Varying a minibinder against a CopG family protein

The target is a bacterial ribbon-helix-helix protein of the CopG family, possibly a single domain of it. Its binding site is mostly helical, with hydrophobic side chains interspersed with polar and charged ones.

Target sequence: MEEPTISQRLGRGRIRSSRSRSLGTKITLNEEREIVIAAEREGKSASEWARDVLLREARSTRADALFTEIVATRMLLNLVLKPLATGTVMKPEEFTGVLSTVRTTKRQAATDVMEQYATAEQKER

The starting minibinder, 66 residues long: MSERDRELLEMFRDLFELYKLASEQGKASEEVKDMLKEILEVLARILRESGEPEALEAIRAFEEFN

The predicted pose of the binder on its target:
């Protein structure tokens, strides 16, 4: 099986509101079938689904996994330790709720923090 | 300062405020105050390795509080 390569003709084009460029790669029949099935789950054509996935991945400044966990740790510490520092004992169900909240929001929180820090640096210089 | 170092510094600052609050109000147990101190000491060791002036200032303030 040959290595997949992207055949690109992007050197002169730019992407705006209209779609005028294409990218290609070779896939196996099984790979195409998996893609079609995935696209159908979202109610999209294979082409539309592929574009959305590629753009999501390209735009994903995948917040460093470590950075994300540091942000999550700070969230958790503030939510759990503030009551303790003021003499309040958190009930088990409250703690479970905090863990769930941190787990489900940490990636967005990390993105927000990165943007906040980037904006602050831009203002400084 | 890297975004990671800055986030760790903000964590240190948040916890230092809690430690001061726990020490001043007297409602937290000694075990809770000791726990906060230990966490702050771990963060201080990490942050000191960064060499960042802002981090060193924060660490100095914590050390002087004790």
């Amino acid at each position: 099986m040959e290595e997949p390569t992207i055949s690109q003709r992007l050197g002169r084009g730019r992407i705006r509101s209209s779609r005028s460029r294409s990218l290609g790669t070779k896939i196996t029949l099984n790979e195409e079938r998996e893609i079609v099935i995935a696209a159908e789950r979202e109610g999209k054509s294979a082409s539309e689904w592929a574009r959305d996935v590629l753009l999501r991945e390209a735009r994903s400044t995948r917040a460093d996994a470590l950075f994300t966990e540091i942000v999550a740790t700070r969230m958790l510490l503030n939510l759990v330790l503030k009551p303790l520092a003021t003499g309040t004992v958190m009930k088990p169900e409250e703690f479970t709720g905090v863990l769930s909240t941190v787990r489900t929001t940490k990636r967005q929180a990390a993105t927000d923090v990165m943007e906040q820090y980037a904006t602050a640096e831009q203002k400084e210089r | 300062m890297s975004e990671r170092d800055r986030e760790l510094l903000e964590m240190f600052r948040d916890l230092f405020e809690l430690y001061k609050l726990a020490s001043e109000q007297g409602k937290a147990s000694e075990e809770v105050k000791d726990m906060l101190k230990e966490i702050l000491e771990v963060l201080a060791r990490i942050l000191r390795e960064s060499g960042e002036p802002e981090a060193l200032e924060a660490i100095r303030a914590f050390e002087e509080f004790n």

All structures and binding effects here are computed predictions, not laboratory measurements. Each candidate is built on the template, the best design so far, and compared with it.

1. Q: What does p.Leu8Phe do in the binder's first helix? A: It is predicted to strengthen binding and joins the template. Leucine and phenylalanine both rest against target Ile70, but the larger ring may cover that hydrophobic side chain more fully. Elsewhere, binder Met11 loses contact with Ile70, while binder Leu36 reaches target Leu81.

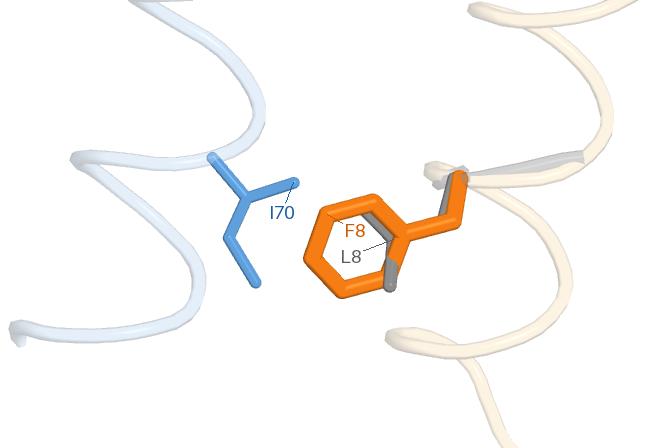
The p.Leu8Phe mutation beside target Ile70, with the old side chain gray, the new one orange and the target blue. Only one of the repeated predictions is pictured each time, with dashes for its possible hydrogen bonds; the text goes by what most predictions agree on, which may be fewer bonds.

2. Q: What follows from the charge reversal p.Arg6Glu, in the same helix? A: Predicted binding is far weaker, so the template keeps Arg6. The arginine lies against target Tyr117, whereas the glutamate variant cannot be placed reliably on the target. In the starting design, Arg6 also forms a salt bridge with target Glu121, which suggests that a negative charge here would be repelled.

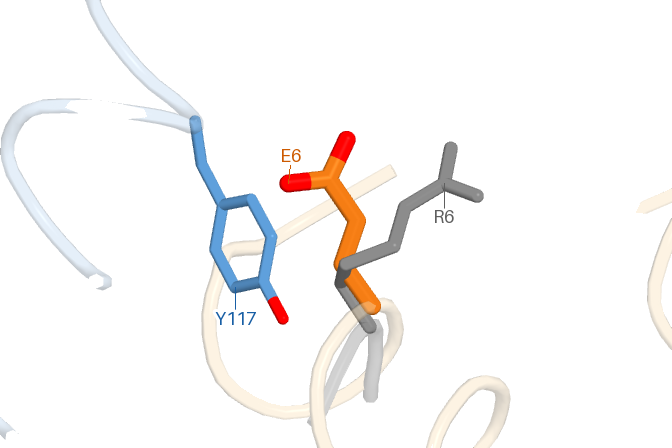
The p.Arg6Glu mutation with target Tyr117.

3. Q: How do p.Met11Gln and p.Ala28Ile fare together? A: The pair comes out far behind in the prediction and is dropped. In the template, Met11 of the first helix meets target Thr73, Arg74 and Leu77, and Ala28 in the following loop touches target Ala85. The candidate has no dependable bound structure. A polar amide may suit the methionine's surroundings poorly, or isoleucine may crowd the loop, but this comparison cannot separate the two.

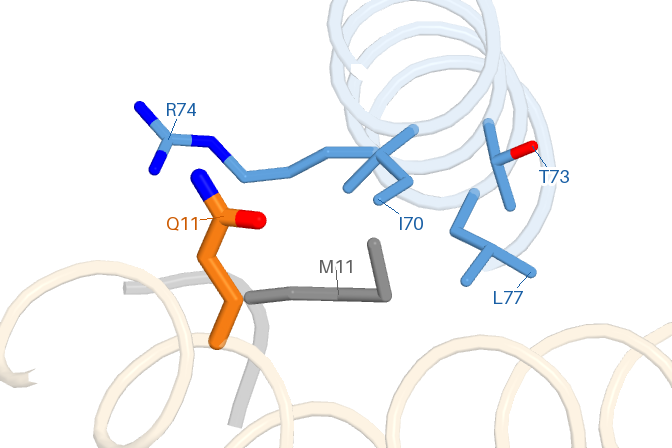
The p.Met11Gln mutation among target Ile70, Thr73, Arg74 and Leu77.

4. Q: What about p.Leu18Tyr, farther along the first helix? A: Predicted affinity is higher, and the mutation is carried forward. Tyrosine preserves leucine's contacts with target Leu81 and Lys82, then adds both packing and a hydrogen bond with target Asn78. A ring tipped with a hydroxyl plausibly suits this mix of greasy and polar neighbours. Binder Lys27 also gains a contact with target Thr86.

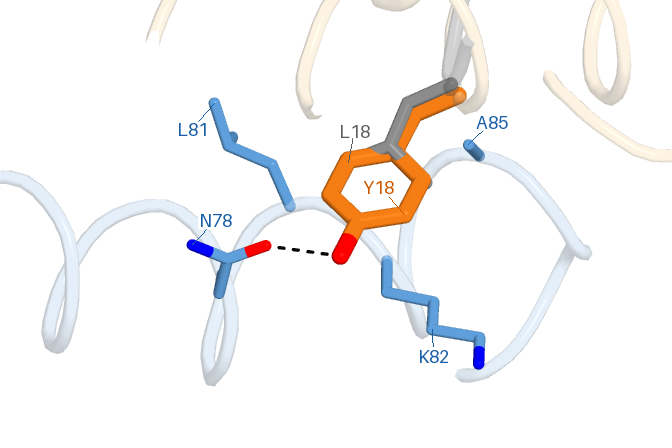
The p.Leu18Tyr mutation with target Asn78, Leu81, Lys82 and Ala85.

5. Q: How does the first helix take p.Glu7Trp? A: The mutation is predicted to weaken binding greatly, and Glu7 stays. This glutamate nestles against target Phe67, Ile70 and Val71, forms a salt bridge with target Arg74 and hydrogen-bonds to target Tyr117. With tryptophan, no trustworthy binding arrangement emerges. The bulky, neutral ring cannot replace the charge pairing and probably fits the space badly.

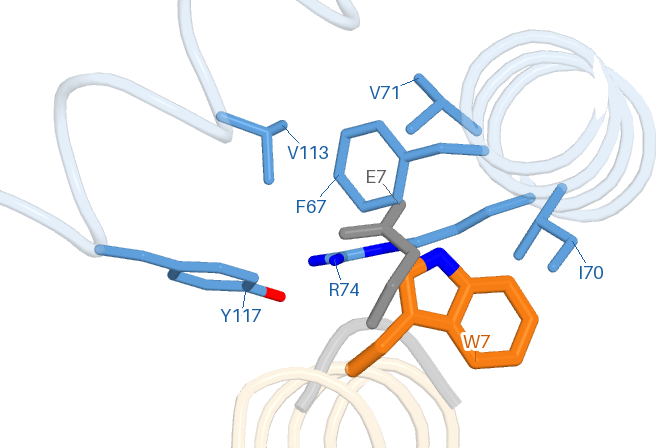
The p.Glu7Trp mutation among target Phe67, Ile70, Val71, Arg74, Val113 and Tyr117.

6. Q: What happens with p.Glu3Pro and p.Arg4Ile at the start of that helix? A: This candidate comes out ahead in the prediction, and both mutations enter the template. Binder position 3 still meets target Phe67 and Met114, and position 4 still meets target Leu66 and Ile70, although binder Glu7 loses touch with Phe67. These partners are all hydrophobic and may prefer uncharged neighbours, and proline is often tolerated in a helix's first turn. Neither mutation can be credited individually.

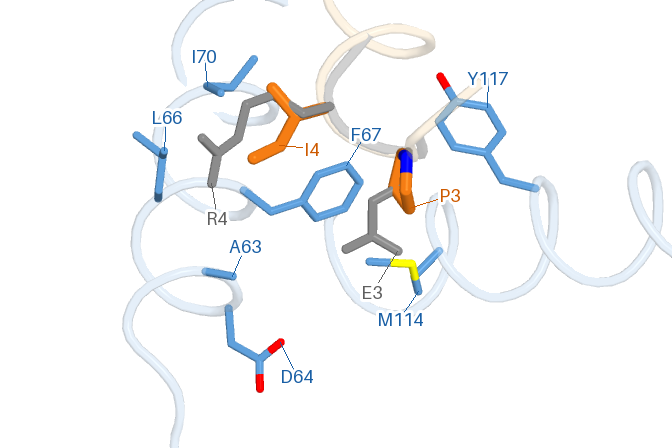
The p.Glu3Pro and p.Arg4Ile mutations with target residues including Leu66, Phe67, Ile70 and Met114.

7. Q: What is the effect of p.Leu15Ile, midway along the first helix? A: Predicted binding is about the same, so the template retains leucine. Both isomers touch target Leu77 and Leu81, and this hydrophobic patch seems indifferent to where the side chain branches.

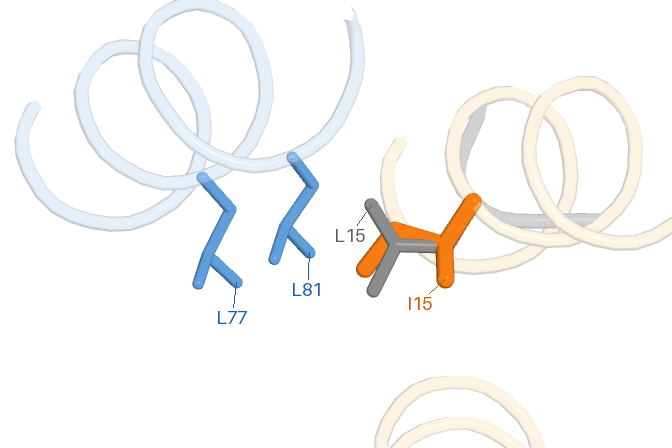
The p.Leu15Ile mutation beside target Leu77 and Leu81.

8. Q: And p.Gln25Thr, at the far end of that helix? A: It comes out level in the prediction and is not adopted. Glutamine only grazes target Thr86, and threonine only brushes target Ala85. With so little contact, neither polar side chain is likely to contribute much.

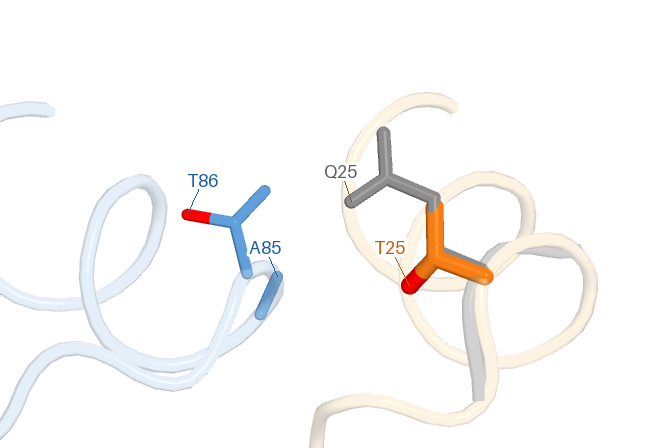
The p.Gln25Thr mutation near target Ala85 and Thr86.

9. Q: What if p.Leu15Ile and p.Gln25Thr are combined? A: Predicted affinity is essentially unchanged, and the template stands. Binder Ile15 keeps the contacts with target Leu77 and Leu81, while the faint contact at binder position 25 shifts from target Thr86 to Ala85. Each mutation behaves as it does alone.

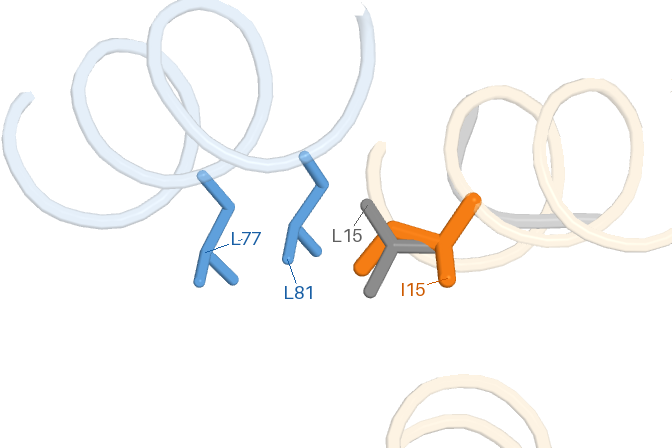
The p.Leu15Ile mutation from this pair, with target Leu77 and Leu81.

10. Q: How does p.Leu15Ile do alongside p.Ser23Val? A: The prediction is roughly a tie, and neither is kept. Binder Ile15 again meets target Leu77 and Leu81, and position 23 of the first helix has no lasting target contact as serine or valine. Binder Leu36 picks up target Ala85 without evident benefit.

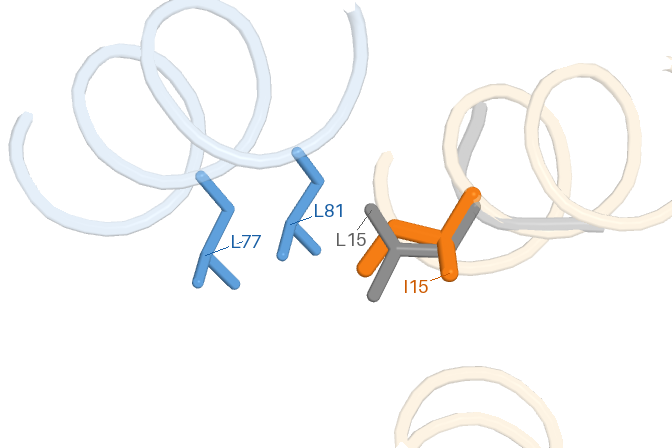
Target Leu77 and Leu81 next to this candidate's p.Leu15Ile mutation.

11. Q: What does the shorter side chain of p.Leu15Val do? A: Predicted binding holds about steady, and Leu15 remains in the template. Valine still touches target Leu81 but no longer reaches target Leu77. Binder Ile39 gains a contact with Leu81, which may offset that loss.

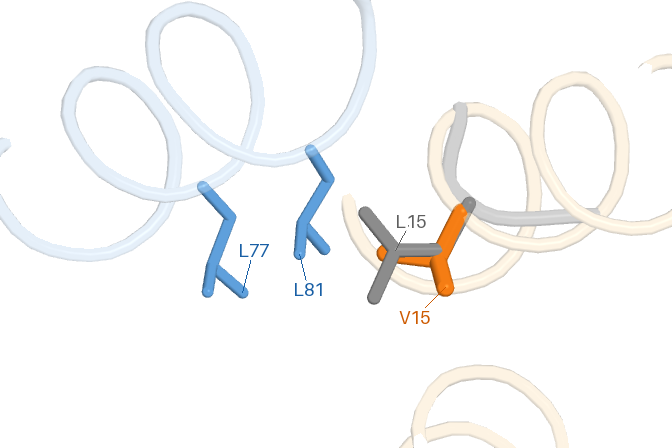
The p.Leu15Val mutation with target Leu77 and Leu81.

12. Q: What comes of p.Tyr18Lys? A: Predicted affinity is far lower, so tyrosine stays. Like tyrosine, lysine hydrogen-bonds to target Asn78 and lies against Asn78, Leu81 and Lys82, so those contacts do not explain the drop. One possibility is that its positive charge is unwelcome beside target Lys82, a problem neither leucine nor tyrosine has. Elsewhere, binder Lys27 loses target Thr86, and binder Glu7 regains target Phe67.

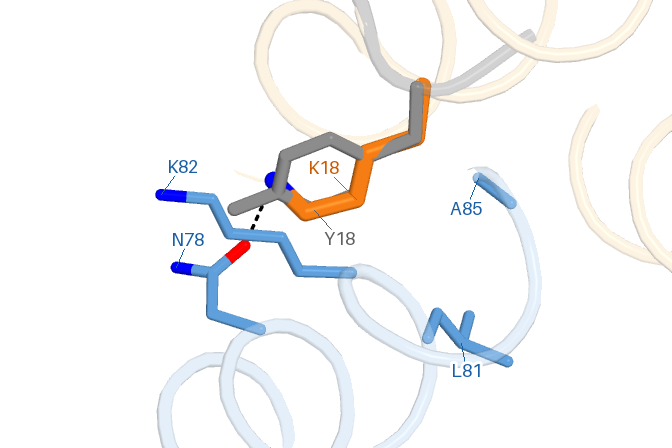
The p.Tyr18Lys mutation among target Asn78, Leu81, Lys82 and Ala85.

13. Q: How does p.Asp14Tyr fare in the middle of the first helix? A: It falls far behind in the prediction and is set aside. Aspartate makes a salt bridge with target Arg74 and a hydrogen bond with target Asn78. Tyrosine still leans on Asn78 but makes neither polar interaction, which probably accounts for the result. Binder Met11 also regains target Ile70, while binder Ile4 loses target Leu66.

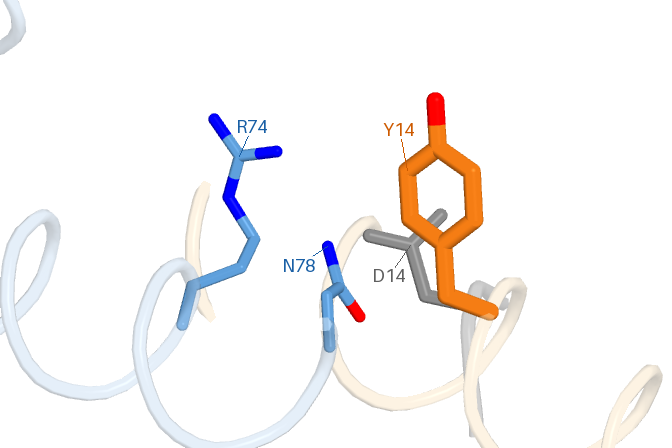
The p.Asp14Tyr mutation beside target Arg74 and Asn78.

14. Q: What about p.Asp14Ser together with p.Met35Glu in the second helix? A: Predicted binding is much weaker, and the template is unchanged. Serine only skims target Asn78, giving up both the hydrogen bond and the salt bridge to target Arg74. Binder Met35 lightly touches target Leu81 and Leu84, whereas glutamate there finds no consistent partner. Binder Met11 trades target Leu77 for Ile70, and binder Lys27 loses target Thr86. Losing the aspartate would explain this result and the previous one, but the new charge near a hydrophobic patch may also matter.

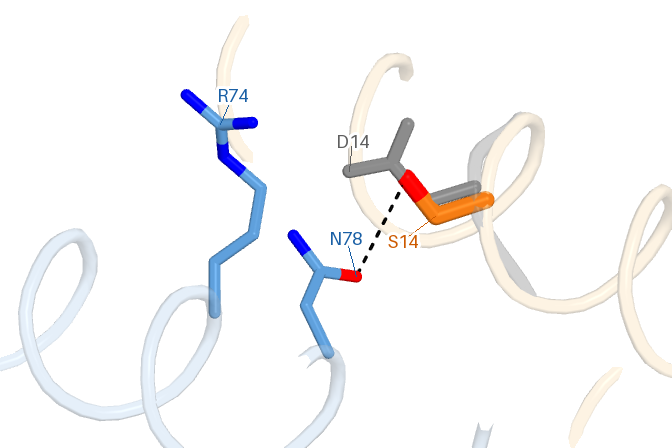
The p.Asp14Ser mutation with target Arg74 and Asn78.

15. Q: What does p.Met11Gln do by itself? A: It is predicted to weaken binding, so methionine is retained. Glutamine keeps the contacts with target Arg74 and Leu77 but loses Thr73, and binder Ile4 loses target Leu66. The nonpolar methionine probably fills this space better. The setback is smaller than when p.Ala28Ile is included, but the templates differ, so the gap cannot be assigned firmly to that loop mutation.

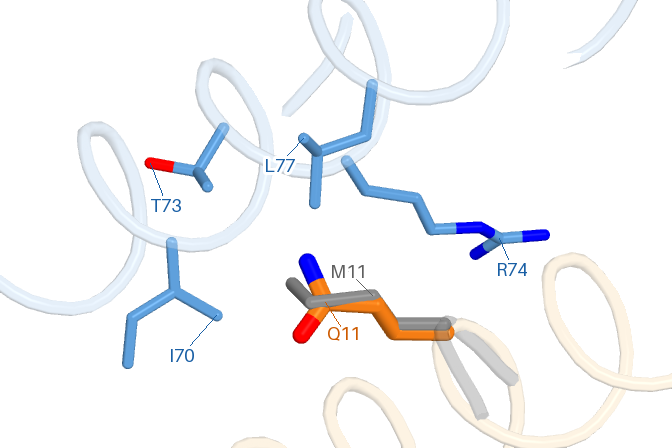
The p.Met11Gln mutation with target Ile70, Thr73, Arg74 and Leu77.

16. Q: What happens when p.Phe8Tyr adds a hydroxyl to the ring? A: Predicted affinity stays about the same, and the template keeps phenylalanine. Either ring sits against target Ile70, suggesting that the ring matters more than the hydroxyl. Binder Glu7 regains target Phe67, with no apparent advantage.

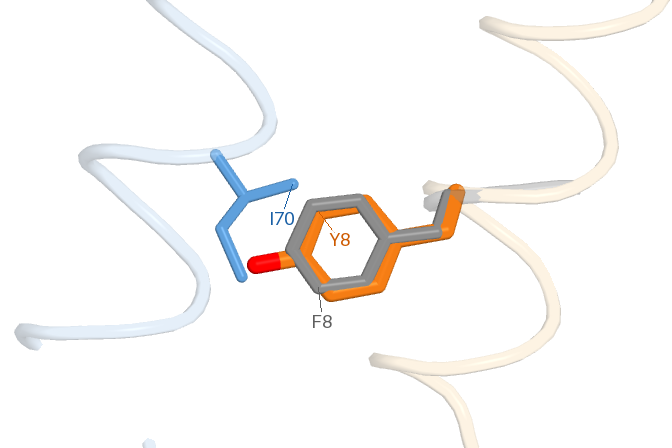
The p.Phe8Tyr mutation beside target Ile70.

The best design of the series carries p.Glu3Pro, p.Arg4Ile, p.Leu8Phe and p.Leu18Tyr. Its predicted binding is far stronger than the starting design's, and its interface is modelled with confidence.

Its sequence: MSPIDREFLEMFRDLFEYYKLASEQGKASEEVKDMLKEILEVLARILRESGEPEALEAIRAFEEFN

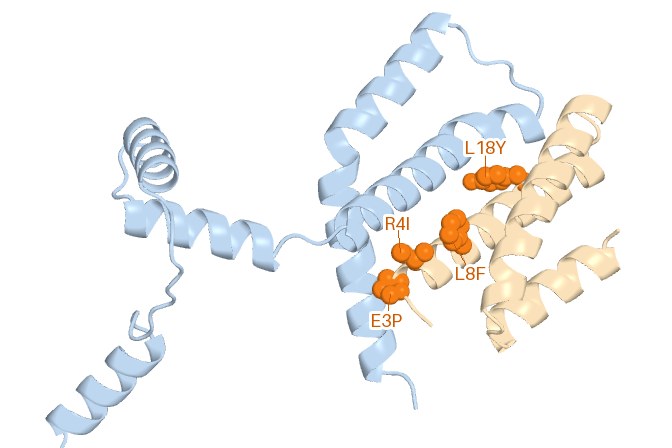
The whole final complex, with the target pale blue, the binder pale orange and the side chains that differ from the start as orange spheres.

What this target wants, according to the predictions, is a binder helix that matches its alternating hydrophobic and polar patches. At one end, they favor nonpolar residues at binder positions 3 and 4, tested only as a pair, facing target Leu66, Phe67, Ile70 and Met114. They also favor an aromatic ring at binder position 8, over target Ile70, and arginine at position 6, beside target Tyr117.

In the middle, the predictions favor binder Glu7 and Asp14, both paired with target Arg74, and methionine between them at position 11. Binder position 15 accepts leucine, isoleucine or valine. At position 18, tyrosine does best of the residues tried, spanning target Asn78, Leu81 and Lys82. The binder's loop and second helix add contacts with target Leu81, Leu84, Ala85 and Thr86, while the mutations tried at binder positions 23 and 25 make little difference.

The predictions argue against replacing the binder's acids at positions 7 and 14 with bulky rings, reversing the charge at position 6, putting glutamine at position 11, or placing lysine at position 18, next to the target's own Lys82.